Scientist: The target is the archaeal 50S ribosomal protein L30: MYAVIRIRGTVSVKPDTRKTLEYLNLRRANNLSIWPETNQFKKAIKKIEPMVTFGKIDEETLTKLIEKRGKMIEGKLDTKKIVAELKNGKSANEVGLVNCFTLSPPKKGFERKGVKKPYNLGGAYGDRKEKINELIMRMI

The starting nanobody, numbered sequentially along its chain, is: QVQLVESGGALVQPGGSLRLSCAASGFTSDILLVRWYRQAPGKEREWVAGMDVNIGKKSYEDSVKGRFTISRDDARNTVYLQMNSLKPEDTAVYYCNVDSDRDYWGQGTQVTVSS

In silico complex, binder last:
Amino acid sequence: MYAVIRIRGTVSVKPDTRKTLEYLNLRRANNLSIWPETNQFKKAIKKIEPMVTFGKIDEETLTKLIEKRGKMIEGKLDTKKIVAELKNGKSANEVGLVNCFTLSPPKKGFERKGVKKPYNLGGAYGDRKEKINELIMRMI
Amino acid sequence: QVQLVESGGALVQPGGSLRLSCAASGFTSDILLVRWYRQAPGKEREWVAGMDVNIGKKSYEDSVKGRFTISRDDARNTVYLQMNSLKPEDTAVYYCNVDSDRDYWGQGTQVTVSS
Repeated sequence: MYAVIRIRGTVSVKPDTRKTLEYLNLRRANNLSIWPETNQFKKAIKKIEPMVTFGKIDEETLTKLIEKRGKMIEGKLDTKKIVAELKNGKSANEVGLVNCFTLSPPKKGFERKGVKKPYNLGGAYGDRKEKINELIMRMI
Repeated sequence: QVQLVESGGALVQPGGSLRLSCAASGFTSDILLVRWYRQAPGKEREWVAGMDVNIGKKSYEDSVKGRFTISRDDARNTVYLQMNSLKPEDTAVYYCNVDSDRDYWGQGTQVTVSS
């Protein structure tokens, strides 16, 4: 299970990149969505990598994310049931969880070199692996 | 100021149809989710239908599946509930619910299906 956070706005975004962001439910900065690790997801994330940061979400972080920001289409939220179903391979869509979490800007900000540099060079964008969990906790 | 105004509630015979509208205004945050609830006399408010605005996924309570359709007109910022094959047990006050930065509720519109 991957979490993807959009960290940059739409200025100078190519139409194909914009469509991919919309496909992944990332219409605004600080939107988060969750996805299974599929070949389709991997291809999509490459197209938008400079606009997002992502990594594998752990169960603890997923549980807190859903507790604090989770929304169900029918309005009743059972966090334990939803987390269990997601762990069993169901998508957010399949369980009726709204797959767009509107988060706050991160406490203490993003990495020192900002959102226009990749994570591995001291910036914010791209694959941050398990460090996505710490970032999510600063944004919920 | 956020406002939700429902309309279209009426008295109808069993088997009839109604279209409820919910005009939404004053939102400064993205709308994430639109829903309809209903409350029959002496009962708790219950969820009827909902739609995830981003992906367009719709979901319905079992007793209304195939009879009711939720929809949204983005240009007019209006949510609809098309109700077909109405039954006396559909008699209730129907409420519009919109989730954005928080939950917002309308005042309700009365639907009466007289047997």

All the structures and outcomes here are computed predictions, not measurements.

What happens with R35K and I55S?

Colleague: Predicted binding is reduced, so the starting design remains the baseline. In CDR1, Arg35 hydrogen-bonds to the backbone of target Met72 and Ile73, while lysine reaches only Met72, perhaps because it lacks arginine's broad, forked tip. Position 55 in CDR2 makes little contact either way. New hydrogen bonds from binder Lys57 and Ser59 apparently don't compensate.

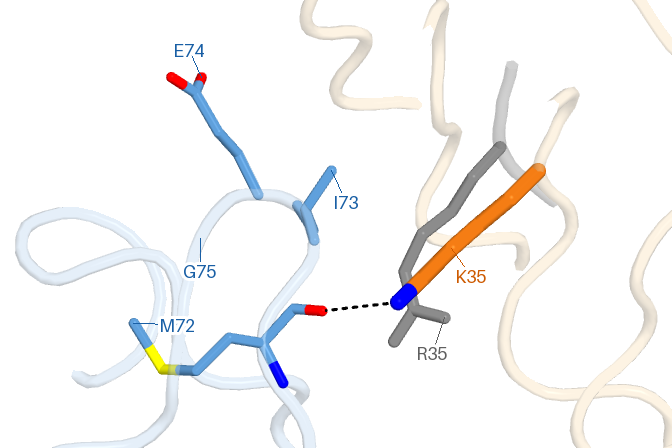
R35K beside target Met72, Ile73, Glu74 and Gly75, with the old side chain gray, the new one orange and the target blue. In every panel, a dashed line is a polar contact in that particular model; the text counts only contacts that most of the models share.

Scientist: What about D99Y in CDR3?

Colleague: Predicted affinity increases greatly, and this becomes the baseline. Asp99 forms a salt bridge with target Lys71. Tyrosine gives that up but still rests against the lysine, whose long hydrocarbon stem may suit an aromatic ring. Binder Leu32 and Trp47 also gain contacts with target Cys100 and Gly75, respectively.

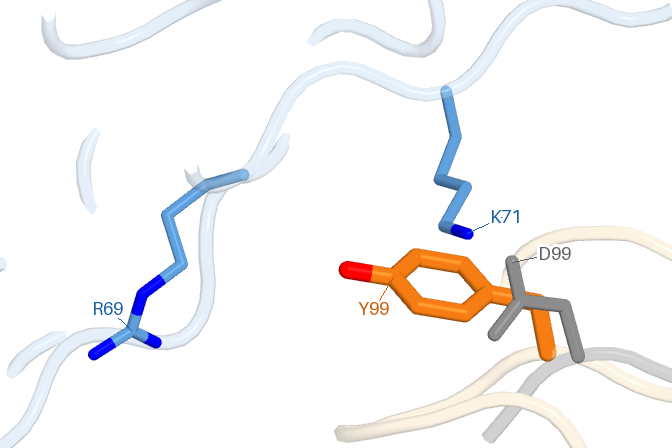
D99Y with target Arg69 and Lys71.

Scientist: And N54L with I55T, both in CDR2?

Colleague: Predicted binding is improved, and both carry forward into the baseline. Asn54 only grazes the target, whereas leucine settles against target Asn25. Threonine loosens the contact Ile55 has with target Asn93. Better packing at 54 is a plausible explanation, but the two effects can't be separated.

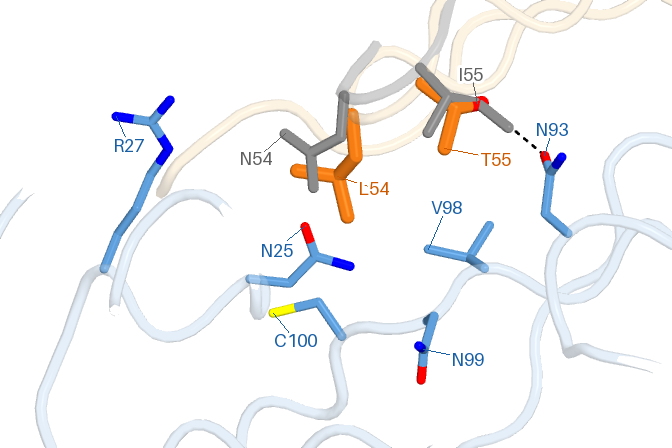
N54L and I55T among target Asn25, Arg27, Asn93, Val98, Asn99 and Cys100.

Scientist: How do K57T and D103E fare?

Colleague: They make a poorer predicted binder. In CDR2, threonine keeps Lys57's contact with target Ile73 and still hydrogen-bonds to target Asn93, though no longer to its backbone. In CDR3, glutamate preserves Asp103's salt bridge to target Lys71. Such similar contacts don't explain the decline.

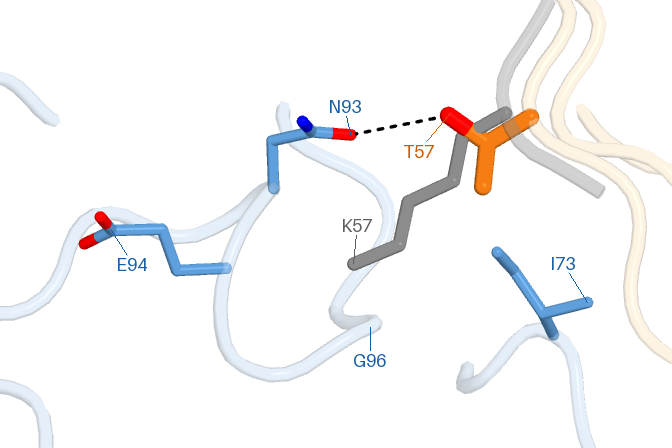
K57T near target Ile73, Asn93, Glu94 and Gly96.

Scientist: Suppose the baseline gets L33M and K57F.

Colleague: Predicted binding is sharply reduced, with no reliable placement of the nanobody. In the baseline, Leu33 in CDR1 lies against target Ile73 and Val98, and Lys57 bonds to the backbone of target Asn93. Phenylalanine can't donate that hydrogen bond, and methionine changes the shape of a hydrophobic contact, but either explanation is tentative.

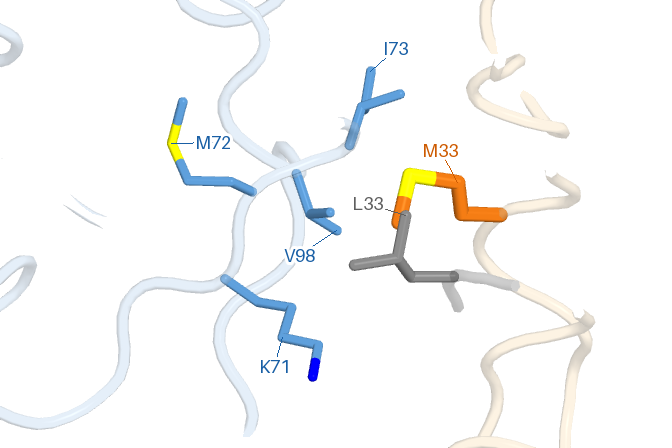
L33M with target Lys71, Met72, Ile73 and Val98.

Scientist: What do D30Y and D103K do?

Colleague: Predicted affinity drops steeply, and the binding arrangement is uncertain. The mutations remove the acids behind two salt bridges, from Asp30 in CDR1 to target Arg28 and from Asp103 to target Lys71. A lysine at 103 might also repel that target lysine.

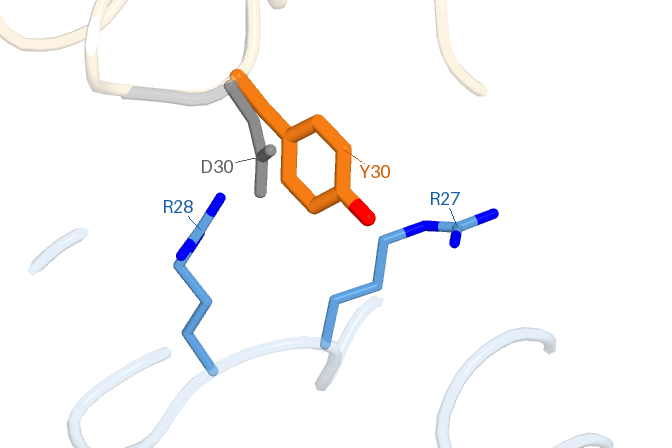
D30Y near target Arg27 and Arg28, with the variant laid onto the earlier design's pose.

Scientist: And D30T together with T55I?

Colleague: Predicted affinity decreases. Threonine at 30 loses the salt bridge and only skims target Arg27, Arg28 and Asn31. Isoleucine at 55 restores packing against target Asn93, but binder Lys57 loses its hydrogen bond there. The missing charge pair may contribute, even though binder Thr28 gains a backbone hydrogen bond to target Arg28.

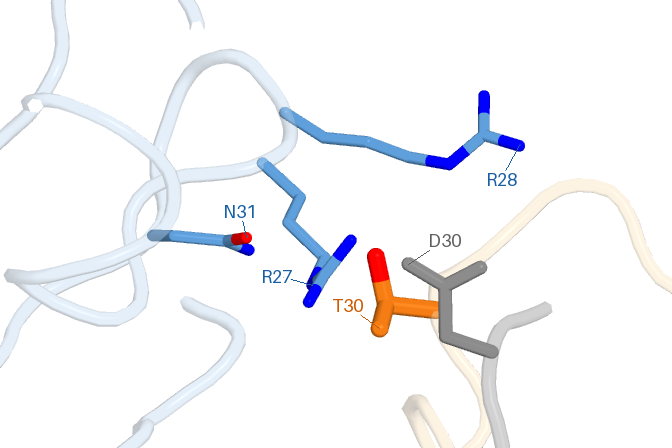
D30T with target Arg27, Arg28 and Asn31.

Scientist: What comes of R35N and K57T?

Colleague: This is a much poorer predicted binder. Baseline Arg35 bonds to the backbone of target Met72 and Glu74, and Lys57 touches target Ile73 and Asn93. Neither shorter replacement holds a consistent contact. Framework Trp47 also loses its packing and hydrogen bond with target Ile73, suggesting that the hold on this whole loop loosens.

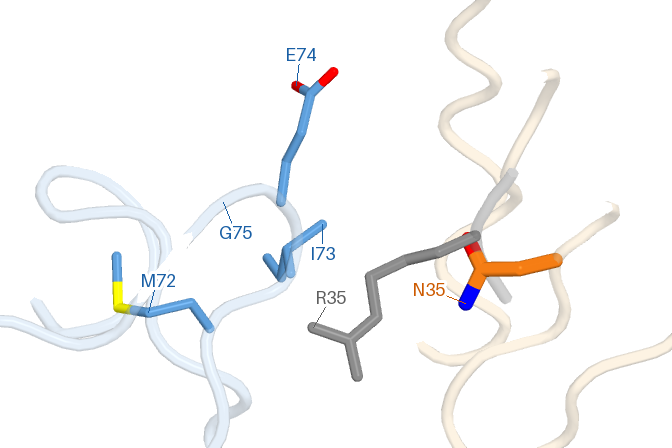
R35N beside target Met72, Ile73, Glu74 and Gly75.

Scientist: How about D30E with D103T?

Colleague: Predicted binding is reduced. The longer glutamate at 30 moves its salt bridge from target Arg28 to Arg27. Threonine at 103 gives up the salt bridge to target Lys71 and hardly reaches it. Either the changed partner or the lost charge could be responsible.

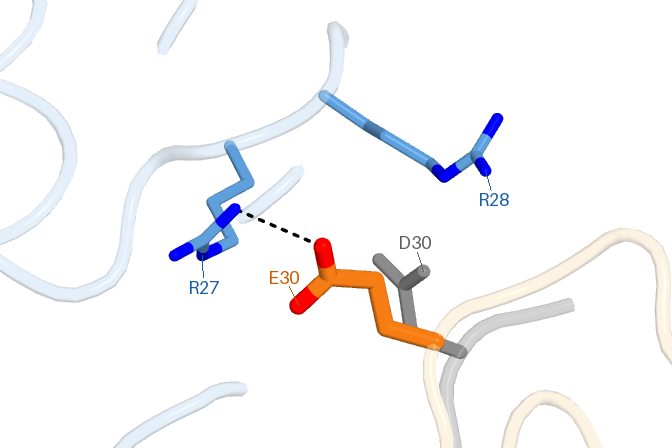
D30E with target Arg27 and Arg28.

Scientist: And if R35N is paired with S59A?

Colleague: Predicted affinity decreases substantially. Asn35 loses arginine's backbone hydrogen bonds and merely brushes target Ile73. In CDR2, alanine sits closer against target Glu74 than Ser59 does, yet binder Trp47 again lets go of target Ile73. That shared pattern in both R35N designs suggests arginine's reach helps support the neighboring contacts.

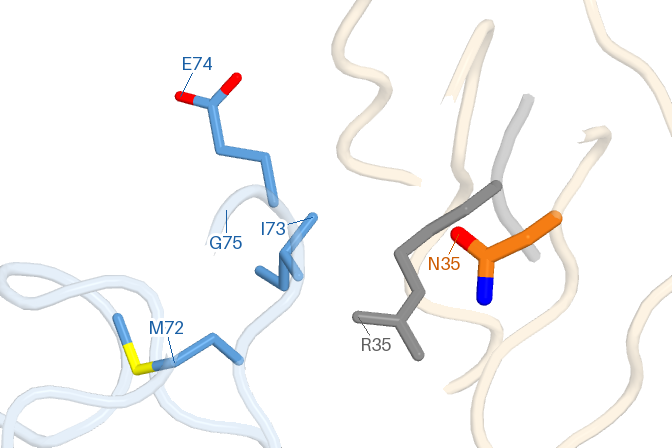
R35N alongside target Met72, Ile73, Glu74 and Gly75.

Scientist: What does Y99K do by itself?

Colleague: Predicted binding is greatly reduced, and no dependable pose emerges. Tyr99 rests against target Lys71, so the mutation would put a positive charge beside another, with binder Arg35 already close. Repulsion is a likely reason, though the uncertain structure can't confirm it.

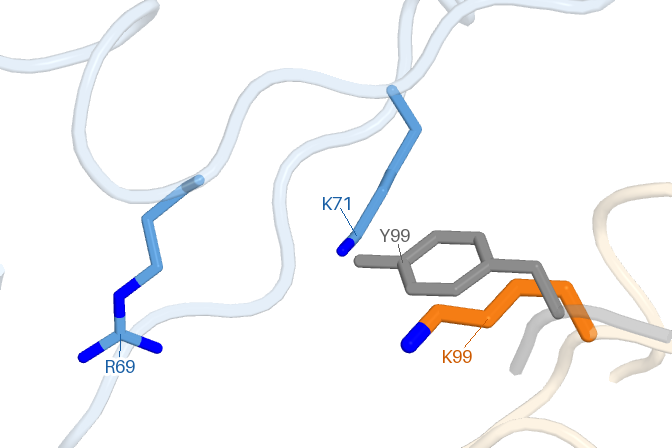
Y99K near target Arg69 and Lys71.

Scientist: What about Y99N with D103E?

Colleague: The result is a better predicted binder, and it becomes the baseline. Asn99 keeps the contact with target Lys71, while position 103 loses its salt bridge and has no lasting partner. Binder Leu33 now also meets target Lys71 and Met72, Asp52 meets target Val98, and Arg35 no longer crowds the lysine's charge. The smaller neutral residue at 99 may permit a closer fit, though neither mutation can take sole credit.

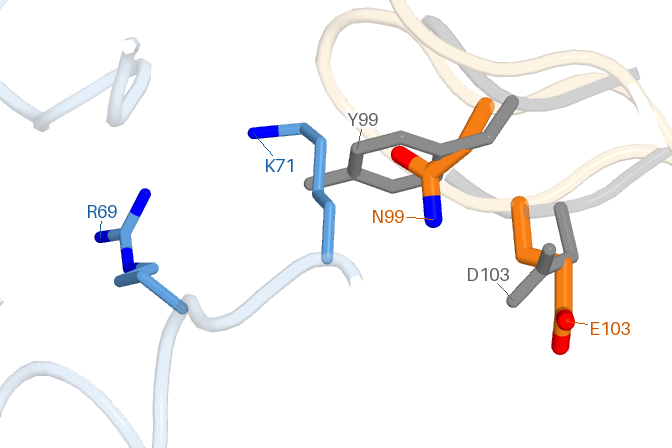
Y99N and D103E with target Arg69 and Lys71.

Scientist: How does that baseline respond to L54H and S59A?

Colleague: Predicted affinity falls a long way. Histidine trades Leu54's contact with target Asn25 for packing and a hydrogen bond at target Arg27. Alanine can't keep the hydrogen bond that Ser59 makes to target Glu74 in this baseline. Binder Asp52 and Thr55 also lose interactions, so the disturbance appears to spread across CDR2.

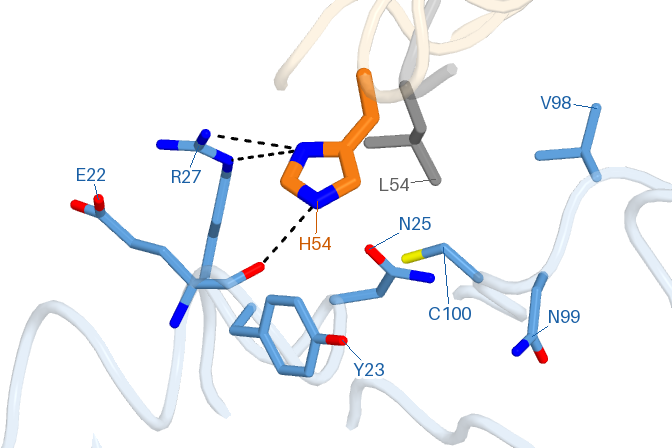
L54H among target Glu22, Tyr23, Asn25, Arg27, Val98, Asn99 and Cys100.

Scientist: And D30G with D52L?

Colleague: Predicted binding is much reduced. Glycine has no side chain to pair with target Arg28. In CDR2, leucine keeps Asp52's contacts with target Ile73 and Val98 and adds Gly96, but binder Lys57 loses its packing against Ile73 and its bond to target Asn93. Leucine may displace its neighbor, compounding the lost salt bridge.

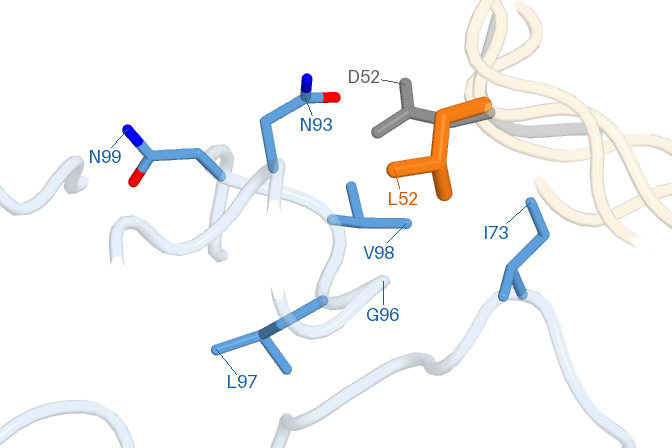
D52L with target Ile73, Asn93, Gly96, Leu97, Val98 and Asn99.

Scientist: What is the effect of T55E alone?

Colleague: It gives a poorer predicted binder. Thr55 hydrogen-bonds to target Asn93 in this baseline, and glutamate reaches both Asn93 and Asn25. However, binder Asp52 loses target Val98, and Ser59 loses its bond to target Glu74. Accommodating the longer, charged side chain may cost more than the added bond returns.

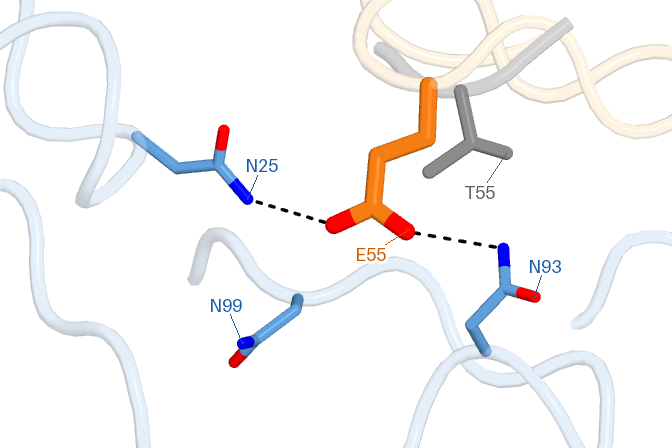
T55E near target Asn25, Asn93 and Asn99.

Scientist: And L32E in CDR1?

Colleague: Predicted affinity decreases sharply. Leu32 nestles against target Lys71 and Cys100, whereas glutamate forms a salt bridge with Lys71 and a hydrogen bond to target Thr102. Meanwhile, binder Leu33 loses contact with target Lys71 and Met72. This spot seems to favor nonpolar packing, perhaps because the new polar bonds don't repay stripping water from a charge.

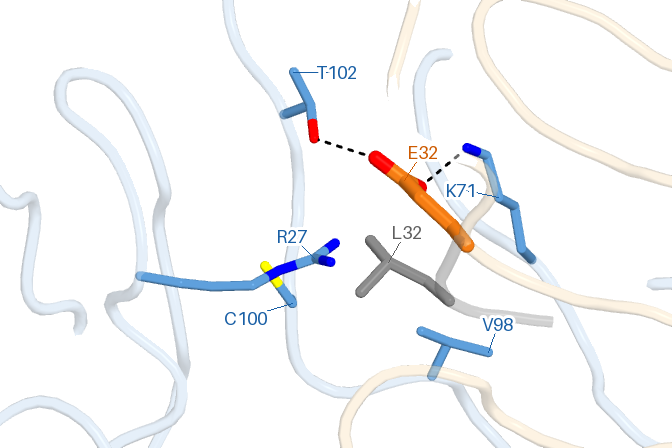
L32E with target Arg27, Lys71, Val98, Cys100 and Thr102.

Scientist: What happens with R35F and D52W?

Colleague: This design is a far poorer predicted binder, and its position on the target can't be trusted. Phenylalanine can't supply Arg35's hydrogen bond to the backbone of target Met72. Tryptophan may be too bulky where Asp52 fits against target Ile73 and Val98.

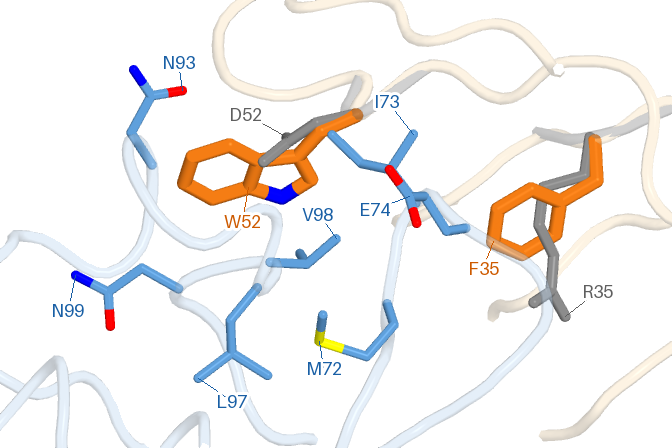
D52W and R35F near target Met72, Ile73, Glu74, Asn93, Leu97, Val98 and Asn99, with the variant laid onto the earlier design's pose.

Scientist: Which design comes out best overall?

Colleague: The one carrying N54L, I55T, D99N and D103E relative to the start. Its predicted binding is greatly improved, and its interface is modelled with confidence: QVQLVESGGALVQPGGSLRLSCAASGFTSDILLVRWYRQAPGKEREWVAGMDVLTGKKSYEDSVKGRFTISRDDARNTVYLQMNSLKPEDTAVYYCNVNSDREYWGQGTQVTVSS

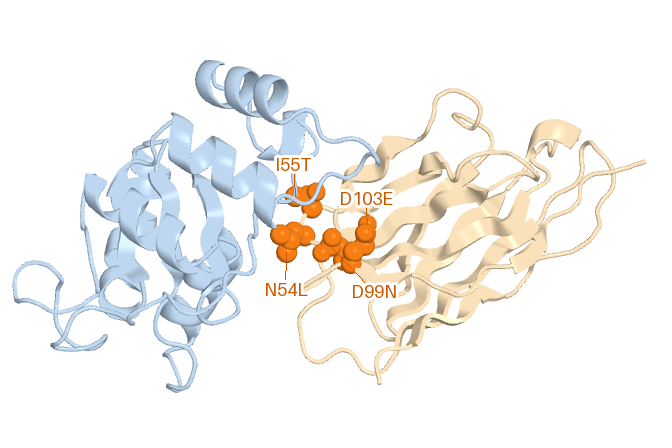
The whole final complex, with the target pale blue, the binder pale orange and side chains that differ from the start as orange spheres.

Scientist: So what does this target want from a binder?

Colleague: The predictions favor a close fit around the target loop from Lys71 to Gly75 and the nearby Val98 and Cys100. Binder Leu32, Leu33 and Trp47 provide nonpolar packing there, the compact Asp52 fits alongside, and Arg35 and Trp47 hydrogen-bond to the loop's backbone. Beside target Lys71, a neutral residue at binder position 99 does best, and a salt bridge from 103 is dispensable in the final design.

Around that core, they favor binder Asp30 paired with target Arg28, Leu54 against target Asn25, Thr55 and Lys57 bonding to target Asn93, and Ser59 bonding to target Glu74. Most of these preferences come from paired mutations, so they are less certain individually.

The clearest things to avoid are lysine at binder position 99 and glutamate at 32 or 55. Designs that replace Asp30, Arg35 or Lys57, or enlarge Asp52, also fare worse. In these predictions, a new salt bridge or hydrogen bond is a poor trade when the surrounding packing is lost.